# Antibody Fv variants against a Silvimonas surface-adhesin protein E-like domain-containing protein

Target (residues unprefixed): MLPLLLATTLFSLDGTNQIDMDSVKRMGNVVTVRMATSGLKLDKDPRIANALSDLELDCTAHKARIVDSFYFDQGYKLVNKTPPHDSKLTPYTDDSVFALVEAKLCDVPALLPAPAPASTK

Starting Fv (heavy chain H:, light chain L:, each numbered sequentially): VH: EVQLVESGGGLVQPGGSLRLSCAASGFTVGDDYMHWVRQAPGKGLEWVASISPLKGKISYADSVKGRFTISADTSKNTAYLQMNSLRAEDTAVYYCARGPLVNFFLGGAYGMDYWGQGTLVTVSS VL: DIQMTQSPSSLSASVGDRVTITCRASQSVRGALAWYQQKPGKAPKLLIYSADDLESGVPSRFSGSRSGTDFTLTISSLQPEDFATYYCQQDYRRPRTFGQGTKVEIK

Backbone model:
């Protein structure tokens, strides 16, 4: 259990990735959110089983990056931390976890004082 | 220096099998996407298969699904393409290529930055 | 599948010419588009990724741009080593389809 997620509403994107809905911040077309990943098995570092990542997604340009990542072993001991090496927003594939984040966070109505009922398509 | 070297091509009869190898150096095969792309004589490029370092992230072109199997052996730093039930239309130069994986779940659109020299597969009676 | 249609199929140009090659996707690929150069008997070489990002070591005379589903590769001043076949590839959705290629020949 990651301590940074104890006091929050988690939304499961898939079986291994959850986003912290209380961490969502919006600035124009850009959304930031914290994500927890479990069940990792990486050949490069077999100690890594879990990650906590801060994500940035441009909902209009459909580009994203990972701002920070913290990597943990199976017992949730921190084993690595990466500063953002790719500060550039990059297009992502349709089967990326970012596509799941987009589907959850980018179709929210514009920030207005009172939300209008959504038009049925 | 990143380098990819394909091997295992040759002449085979229809219905036969070949296994292609892609030996990598300058990076670890388990860290990036590995792709197979083929080019029939006088024709354009066709994506064939991809494997990622994440479990369950394997994909195939419809034209090869069920007949070809992509795999990787990180201890040998090598990717493979097992080709079964070969047909005349599988005749091509087969390239392996690397797709950088900057962040392990970003799935970014970074293209295929390094390619091998290719190995020719000829399927003929 | 997403079809990638390149135009023209071939062109003739002189050293120093500005060359423009287009690639149209049959549906949105967002910005997930790469350009490759291939010389006879050689493997393709990546020039541009993410529609407009120049690959390391590629000369600055190469550039890419996007307008919706239309993508353009531009060579601002053609050099003798630029006579080759150029391919676009969408990198958004499986299958990762290529355009049919554009051959750039000496005039």
């Amino acid at each position: 259990m990651l301590p940074l997620l104890l006091a929050t509403t988690l939304f499961s994107l898939d079986g291994t990735n959850q986003i912290d809905m209380d961490s969502v911040k919006r600035m124009g077309n850009v959304v930031t959110v914290r994500m927890a990943t479990s069940g990792l098995k990486l050949d490069k570092d077999p100690r890594i089983a879990n990650a906590l990542s801060d994500l940035e997604l441009d909902c209009t340009a459909h580009k994203a990056r990972i701002v920070d990542s913290f990597y943990f072993d199976q017992g949730y001991k921190l084993v690595n931390k990466t500063p953002p090496h790719d500060s550039k927003l990059t297009p992502y594939t349709d089967d990326s976890v970012f596509a799941l984040v987009e589907a959850k966070l980018c179709d929210v109505p514009a920030l207005l004082p009172a939300p209008a009922p959504a038009s049925t398509k | 220096e990143v380098q990819l070297v394909e091997s295992g091509g040759g002449l085979v009869q229809p219905g036969g099998s070949l296994r292609l190898s892609c030996a990598a150096s300058g990076f670890t095969v388990g860290d990036d996407y590995m792709h197979w792309v083929r080019q029939a004589p006088g024709k354009g490029l066709e994506w064939v298969a991809s494997i990622s370092p994440l479990k369950g992230k394997i994909s195939y072109a419809d034209s090869v699904k069920g007949r070809f199997t992509i795999s990787a052996d990180t201890s040998k730093n090598t990717a493979y393409l097992q080709m079964n039930s070969l047909r005349a239309e599988d005749t091509a130069v087969y390239y392996c290529a690397r797709g950088p994986l900057v962040n392990f779940f970003l799935g970014g659109a970074y293209g295929m930055d390094y390619w091998g020299q290719g190995t020719l597969v000829t399927v003929s009676s | 599948d997403i079809q990638m249609t390149q135009s023209p199929s071939s062109l003739s140009a002189s050293v120093g010419d500005r060359v423009t090659i287009t690639c149209r996707a049959s549906q949105s690929v967002r910005g997930a588009l790469a350009w490759y150069q291939q010389k006879p008997g050689k493997a393709p070489k990546l020039l541009i990724y993410s529609a407009d990002d120049l690959e390391s070591g590629v000369p600055s005379r190469f550039s890419g741009s996007r307008s919706g589903t239309d993508f353009t590769l531009t060579i601002s001043s053609l050099q003798p080593e630029d006579f080759a076949t150029y391919y676009c590839q969408q990198d958004y959705r499986r299958p990762r389809t290529f355009g049919q290629g554009t051959k750039v020949e000496i005039k």

Every structure and binding outcome described here was computed, not measured.

## H:Tyr110 to Trp, L:Arg30 to Glu, L:Arg94 to Ser

This variant underperformed the reference, initially the starting Fv, by a wide margin in silico. L:Arg30 in CDR-L1 had hydrogen-bonded to target His62 and formed a salt bridge with Glu102. Glutamate only rested against His62, and its charge may have repelled Glu102. L:Ser94 gave up a salt bridge to Asp95, while H:Trp110 kept Thr90 and reached Asp86. The lost charge pairs were plausible causes, although neither was isolated.

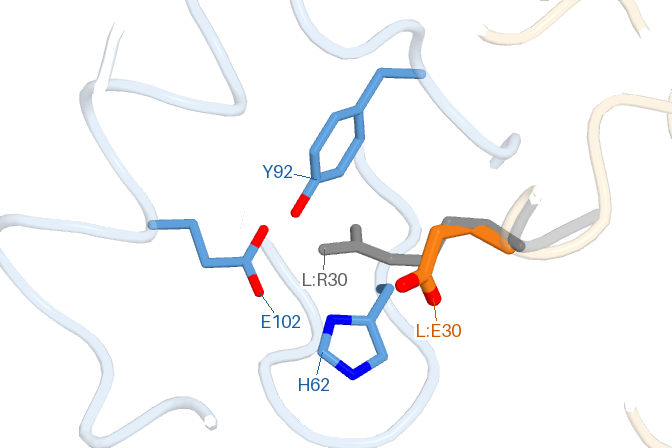
L:Arg30 to Glu beside target His62, Tyr92 and Glu102, with the old side chain gray, the new one orange and target residues blue. These views use one predicted model apiece and draw its polar contacts as dashes; the text goes by what most predictions agree on, which may be fewer bonds.

## H:Gly30 to Gln, H:Val102 to Thr, H:Gly108 to Ala

The predicted effect was neutral. H:Gln30 gained a hydrogen bond to the Lys41 backbone and contact with Asp43. Position H:102 still made no lasting contact, and H:Ala108 only grazed the loop around Pro91. The added contacts brought no evident benefit, and the reference was retained.

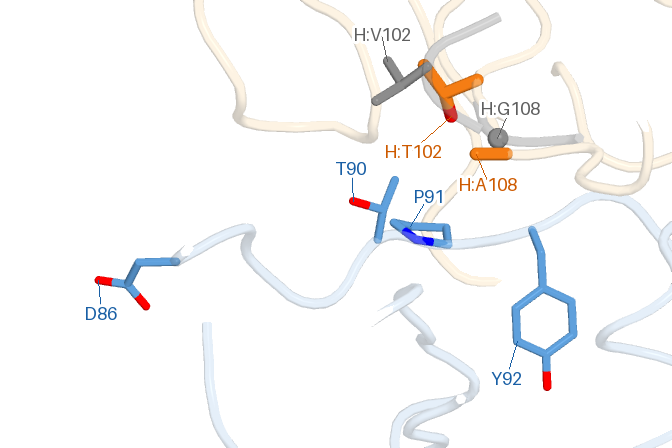
H:Gly108 to Ala and H:Val102 to Thr with target Asp86, Thr90, Pro91 and Tyr92.

## L:Arg30 to Met, L:Ser50 to Phe, L:Arg96 to Leu

These mutations had a strongly negative predicted effect. No reliable binding pose emerged, so new contacts could not be assessed. Methionine could not supply the charge that had paired with Glu102, and phenylalanine may have crowded Pro91, against which L:Ser50 had lain. L:Arg96 had been marginal to the interface.

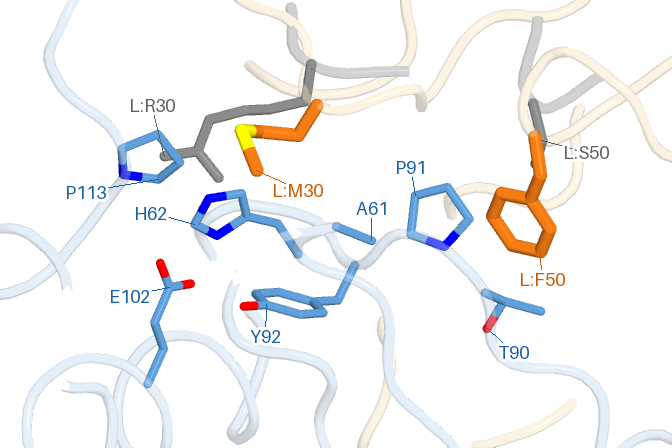
L:Arg30 to Met and L:Ser50 to Phe with target residues including His62, Pro91 and Glu102.

## L:Ala32 to Val

The variant outperformed the reference in silico and replaced it. Alanine in CDR-L1 had scarcely reached Pro91, whereas valine packed against both Pro91 and Tyr92. Better nonpolar filling beside these rings apparently outweighed the loss of a backbone hydrogen bond between H:Ala109 and Pro91.

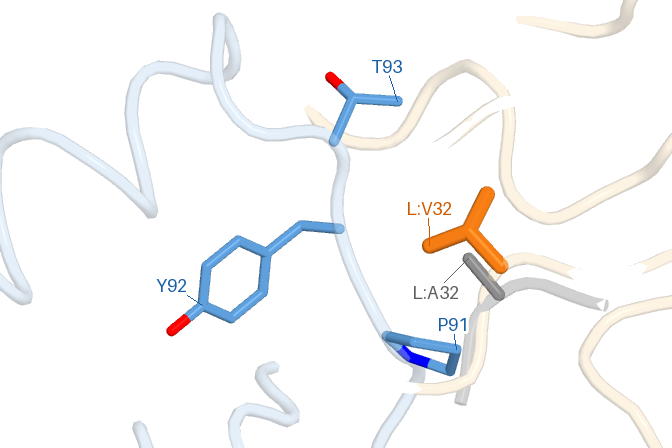
L:Ala32 to Val with target Pro91, Tyr92 and Thr93.

## H:Asp31 to Asn, H:Asn103 to Tyr, L:Arg93 to Ala

The predicted effect was large and negative. L:Ala93 lost the salt bridge and most of the contact that arginine had made with Asp94. Position H:31 shifted from Lys44 to Asp43, and H:103 from Ile66 to Tyr71, while neighboring H:Phe104 exchanged Leu42 for Thr37 and Ala51. Either the missing charge pair or the CDR-H3 rearrangement could have been responsible.

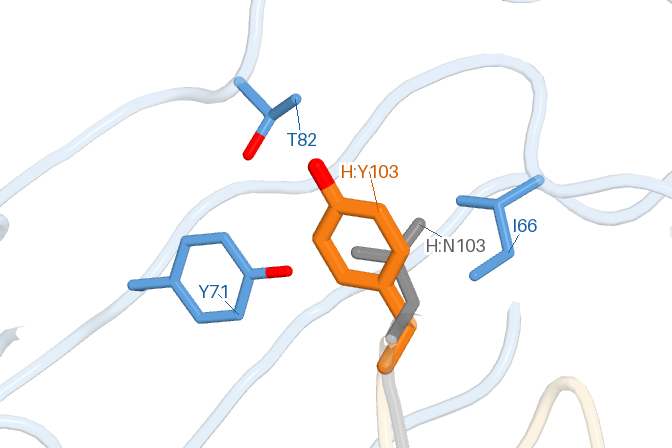
H:Asn103 to Tyr with target Ile66, Tyr71 and Thr82.

## L:Tyr92 to Val

This single mutation underperformed severely in silico. Valine in CDR-L3 preserved the backbone hydrogen bond to Asp94 and contact with Thr93, but no longer packed against Asp94. New contacts from L:Arg30, including a salt bridge to Asp94, did not compensate, suggesting that the broad ring was needed to cover this loop.

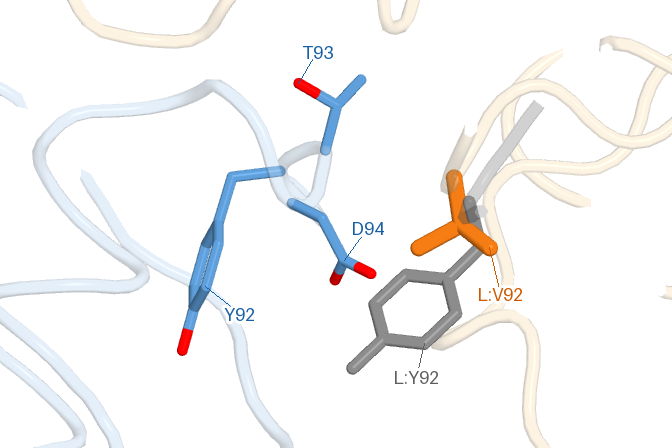
L:Tyr92 to Val with target Tyr92, Thr93 and Asp94.

## H:Phe104 to Leu

Predicted binding was essentially unchanged, and the reference stood. Leucine in CDR-H3 retained Leu40 and Leu42 but lost Tyr71. An aliphatic side chain thus seemed sufficient for this hydrophobic patch.

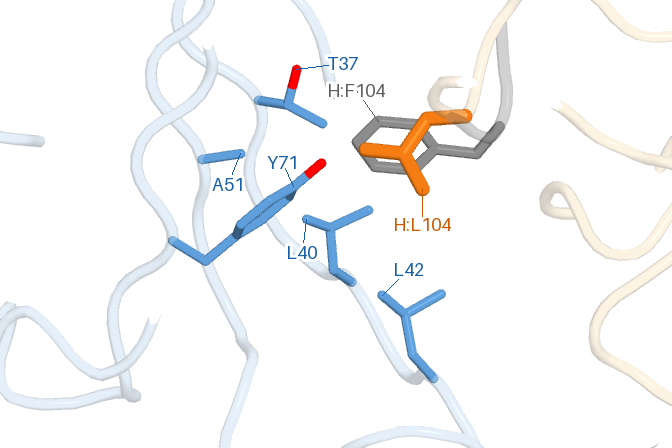
H:Phe104 to Leu with target Thr37, Leu40, Leu42, Ala51 and Tyr71.

## H:Tyr33 to Phe, H:Tyr110 to Leu, L:Tyr92 to Val

The combination fell far short of the reference in silico. Position H:33 had no steady target contact with either side chain, and H:Leu110 lost the tyrosine's hydrogen bond and close packing with Thr90. L:Val92 again lost packing against Asp94. Since that mutation was very damaging alone, it could account for the result.

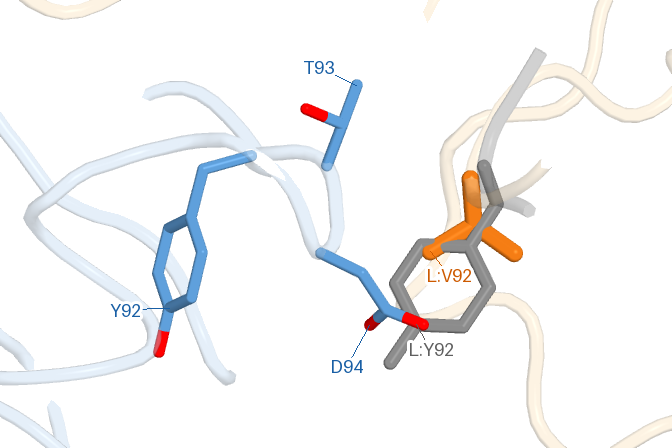
L:Tyr92 to Val with target Tyr92, Thr93 and Asp94.

## L:Val32 to Leu, L:Ser50 to Ala, L:Arg93 to Tyr

The predicted effect was sharply negative, and the complex could not be modelled with confidence. L:Val32 and L:Ser50 had both contacted Pro91, where leucine may have been too long. Tyrosine also lacked the charge with which L:Arg93 had engaged Asp94. Without a pose, these explanations remained tentative.

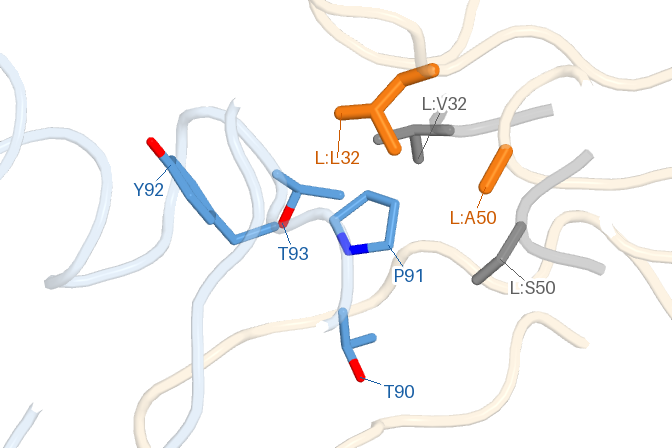
L:Val32 to Leu and L:Ser50 to Ala with target Thr90, Pro91, Tyr92 and Thr93.

## H:Leu106 to Ala, H:Gly108 to Pro, L:Arg94 to Ser

This variant matched the reference in silico and was not adopted. The pose shifted, with H:Ala106 keeping Phe98 and adding Tyr92 and a backbone hydrogen bond to Thr93. H:Pro108 settled against Thr93, and H:Phe105 gained Leu55 and a backbone bond to Val97. Closer CDR-H3 contact may have offset the lost salt bridge between L:Arg94 and Asp95, or that bridge mattered little.

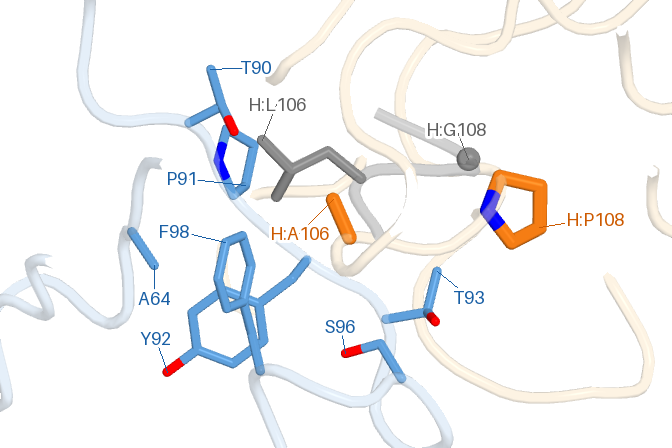
H:Leu106 to Ala and H:Gly108 to Pro with target residues including Tyr92, Thr93 and Phe98.

## L:Arg30 to Ser

Serine here had a negative predicted effect. It merely brushed His62, losing the hydrogen bond there and the salt bridge to Glu102. Together with the variants carrying glutamate and methionine, this suggested a preference for a long, positively charged side chain.

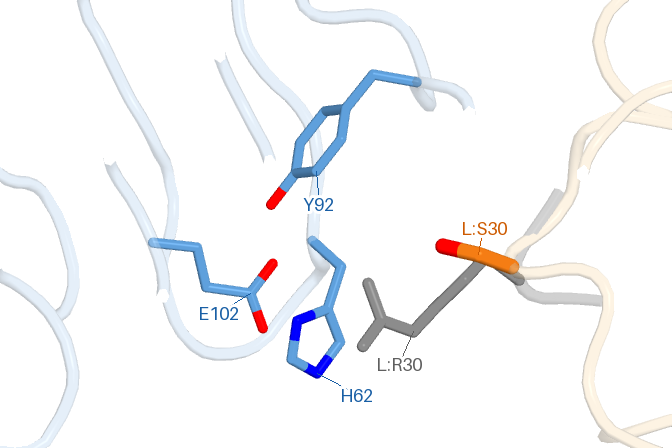
L:Arg30 to Ser with target His62, Tyr92 and Glu102.

## H:Phe105 to Tyr, H:Leu106 to Ala, L:Asp91 to Leu

The three mutations together outperformed the reference in silico and were carried forward. H:Tyr105 kept Met35, Ile66, Val97 and Phe98, added Leu55, and hydrogen-bonded to Thr37. Its backbone bonded to Val97 and Phe98 instead of Ser96, and that of H:Ala106 to Thr93. Position L:91 remained peripheral, and H:Tyr110 lost Thr90. Tyrosine seemed suited to a hydrophobic pocket with a polar edge, but its contribution was not isolated.

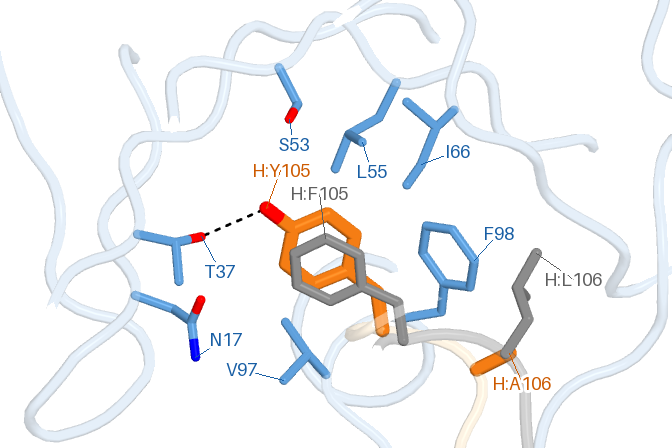
H:Phe105 to Tyr and H:Leu106 to Ala with target residues including Thr37, Leu55, Ile66, Val97 and Phe98.

## H:Tyr105 to Leu, H:Gly107 to Pro, L:Arg93 to Leu

A large negative effect was predicted. H:Leu105 retained only Met35 and Ile66 and lost the tyrosine's hydrogen bonds. H:Pro107 gained Thr90, Tyr92 and Phe98 and took over the Thr93 backbone bond from H:Ala106. L:Leu93 touched Asp94 but could not form a salt bridge. The underfilled pocket was a likely, though unconfirmed, contributor.

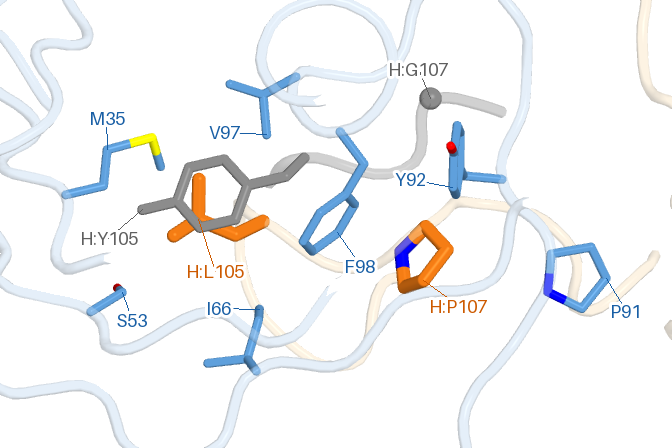
H:Tyr105 to Leu and H:Gly107 to Pro with target residues including Met35, Ile66, Tyr92 and Phe98.

## H:Thr28 to Pro, H:Lys55 to Leu, L:Arg94 to Ser

The predicted effect was positive, and this variant became the reference. H:Pro28 in CDR-H1 added Lys44 to the existing Asp43 contact, possibly also stiffening the loop. H:Leu55 lost a faint contact with Thr16, while adjacent H:Leu54 gained Leu42. The added packing may have explained the gain, which came despite L:Ser94 losing the Asp95 salt bridge.

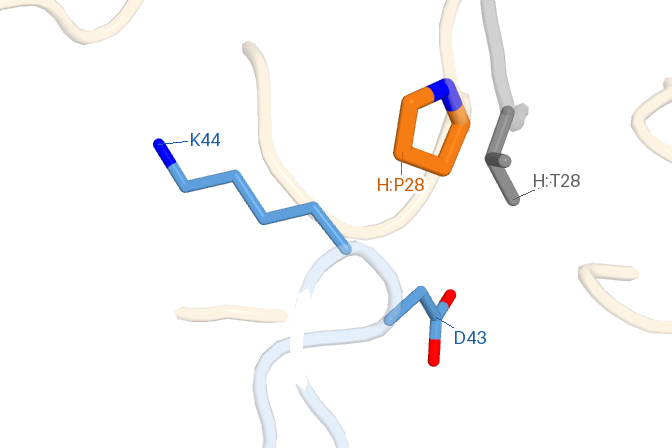
H:Thr28 to Pro with target Asp43 and Lys44.

## H:Phe104 to Leu, L:Leu91 to Val, L:Arg93 to Ser

No appreciable change was predicted, so the reference was kept. H:Leu104 maintained contact with Leu40, and L:Val91 stayed peripheral. L:Ser93 replaced the Asp94 salt bridge with a hydrogen bond, suggesting that a polar partner could suffice without a charge.

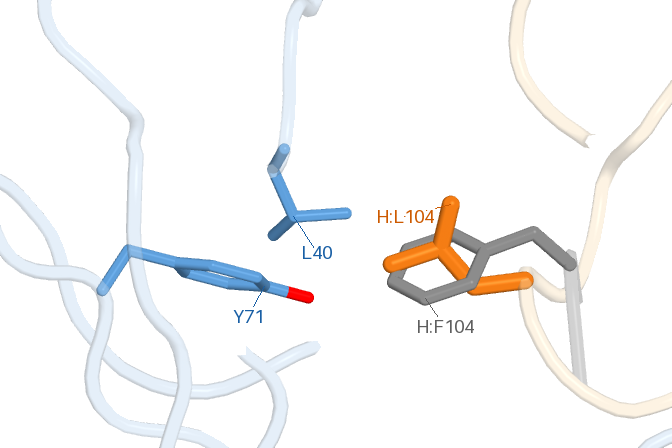
H:Phe104 to Leu with target Leu40 and Tyr71.

## Final design and target preferences

The best design carried H:Pro28, H:Leu55, H:Tyr105, H:Ala106, L:Val32, L:Leu91 and L:Ser94. It far outperformed the starting Fv in silico, with a confidently modelled interface.

Final Fv: VH: EVQLVESGGGLVQPGGSLRLSCAASGFPVGDDYMHWVRQAPGKGLEWVASISPLLGKISYADSVKGRFTISADTSKNTAYLQMNSLRAEDTAVYYCARGPLVNFYAGGAYGMDYWGQGTLVTVSS VL: DIQMTQSPSSLSASVGDRVTITCRASQSVRGVLAWYQQKPGKAPKLLIYSADDLESGVPSRFSGSRSGTDFTLTISSLQPEDFATYYCQQLYRSPRTFGQGTKVEIK

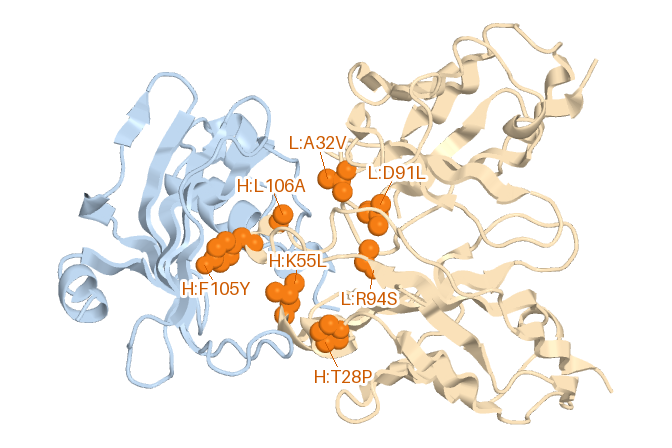
The final complex, with the target pale blue, the binder pale orange and side chains differing from the start as orange spheres.

The predictions favored tyrosine at H:105, filling the pocket of Met35, Leu55, Ile66, Val97 and Phe98 and hydrogen-bonding to Thr37 and Ser53. Beside it, they favored a small H:106 with its backbone bonded to Thr93, and accepted phenylalanine or leucine at H:104 against Leu40. H:Pro28 and H:Asp31 covered Asp43 and Lys44.

On the light chain, they favored valine at L:32 against Pro91 and Tyr92, tyrosine at L:92 over Thr93 and Asp94, and arginine at L:30 toward His62 and Glu102. At L:93, arginine or serine provided a polar partner for Asp94, whereas the salt bridge from L:94 was dispensable.

The clearest changes to avoid were shrinking L:Tyr92 and removing L:Arg30. Added bulk at L:32 or L:50, leucine at H:105, and alanine, leucine or tyrosine at L:93 also accompanied poor predictions, but only in combination with other mutations.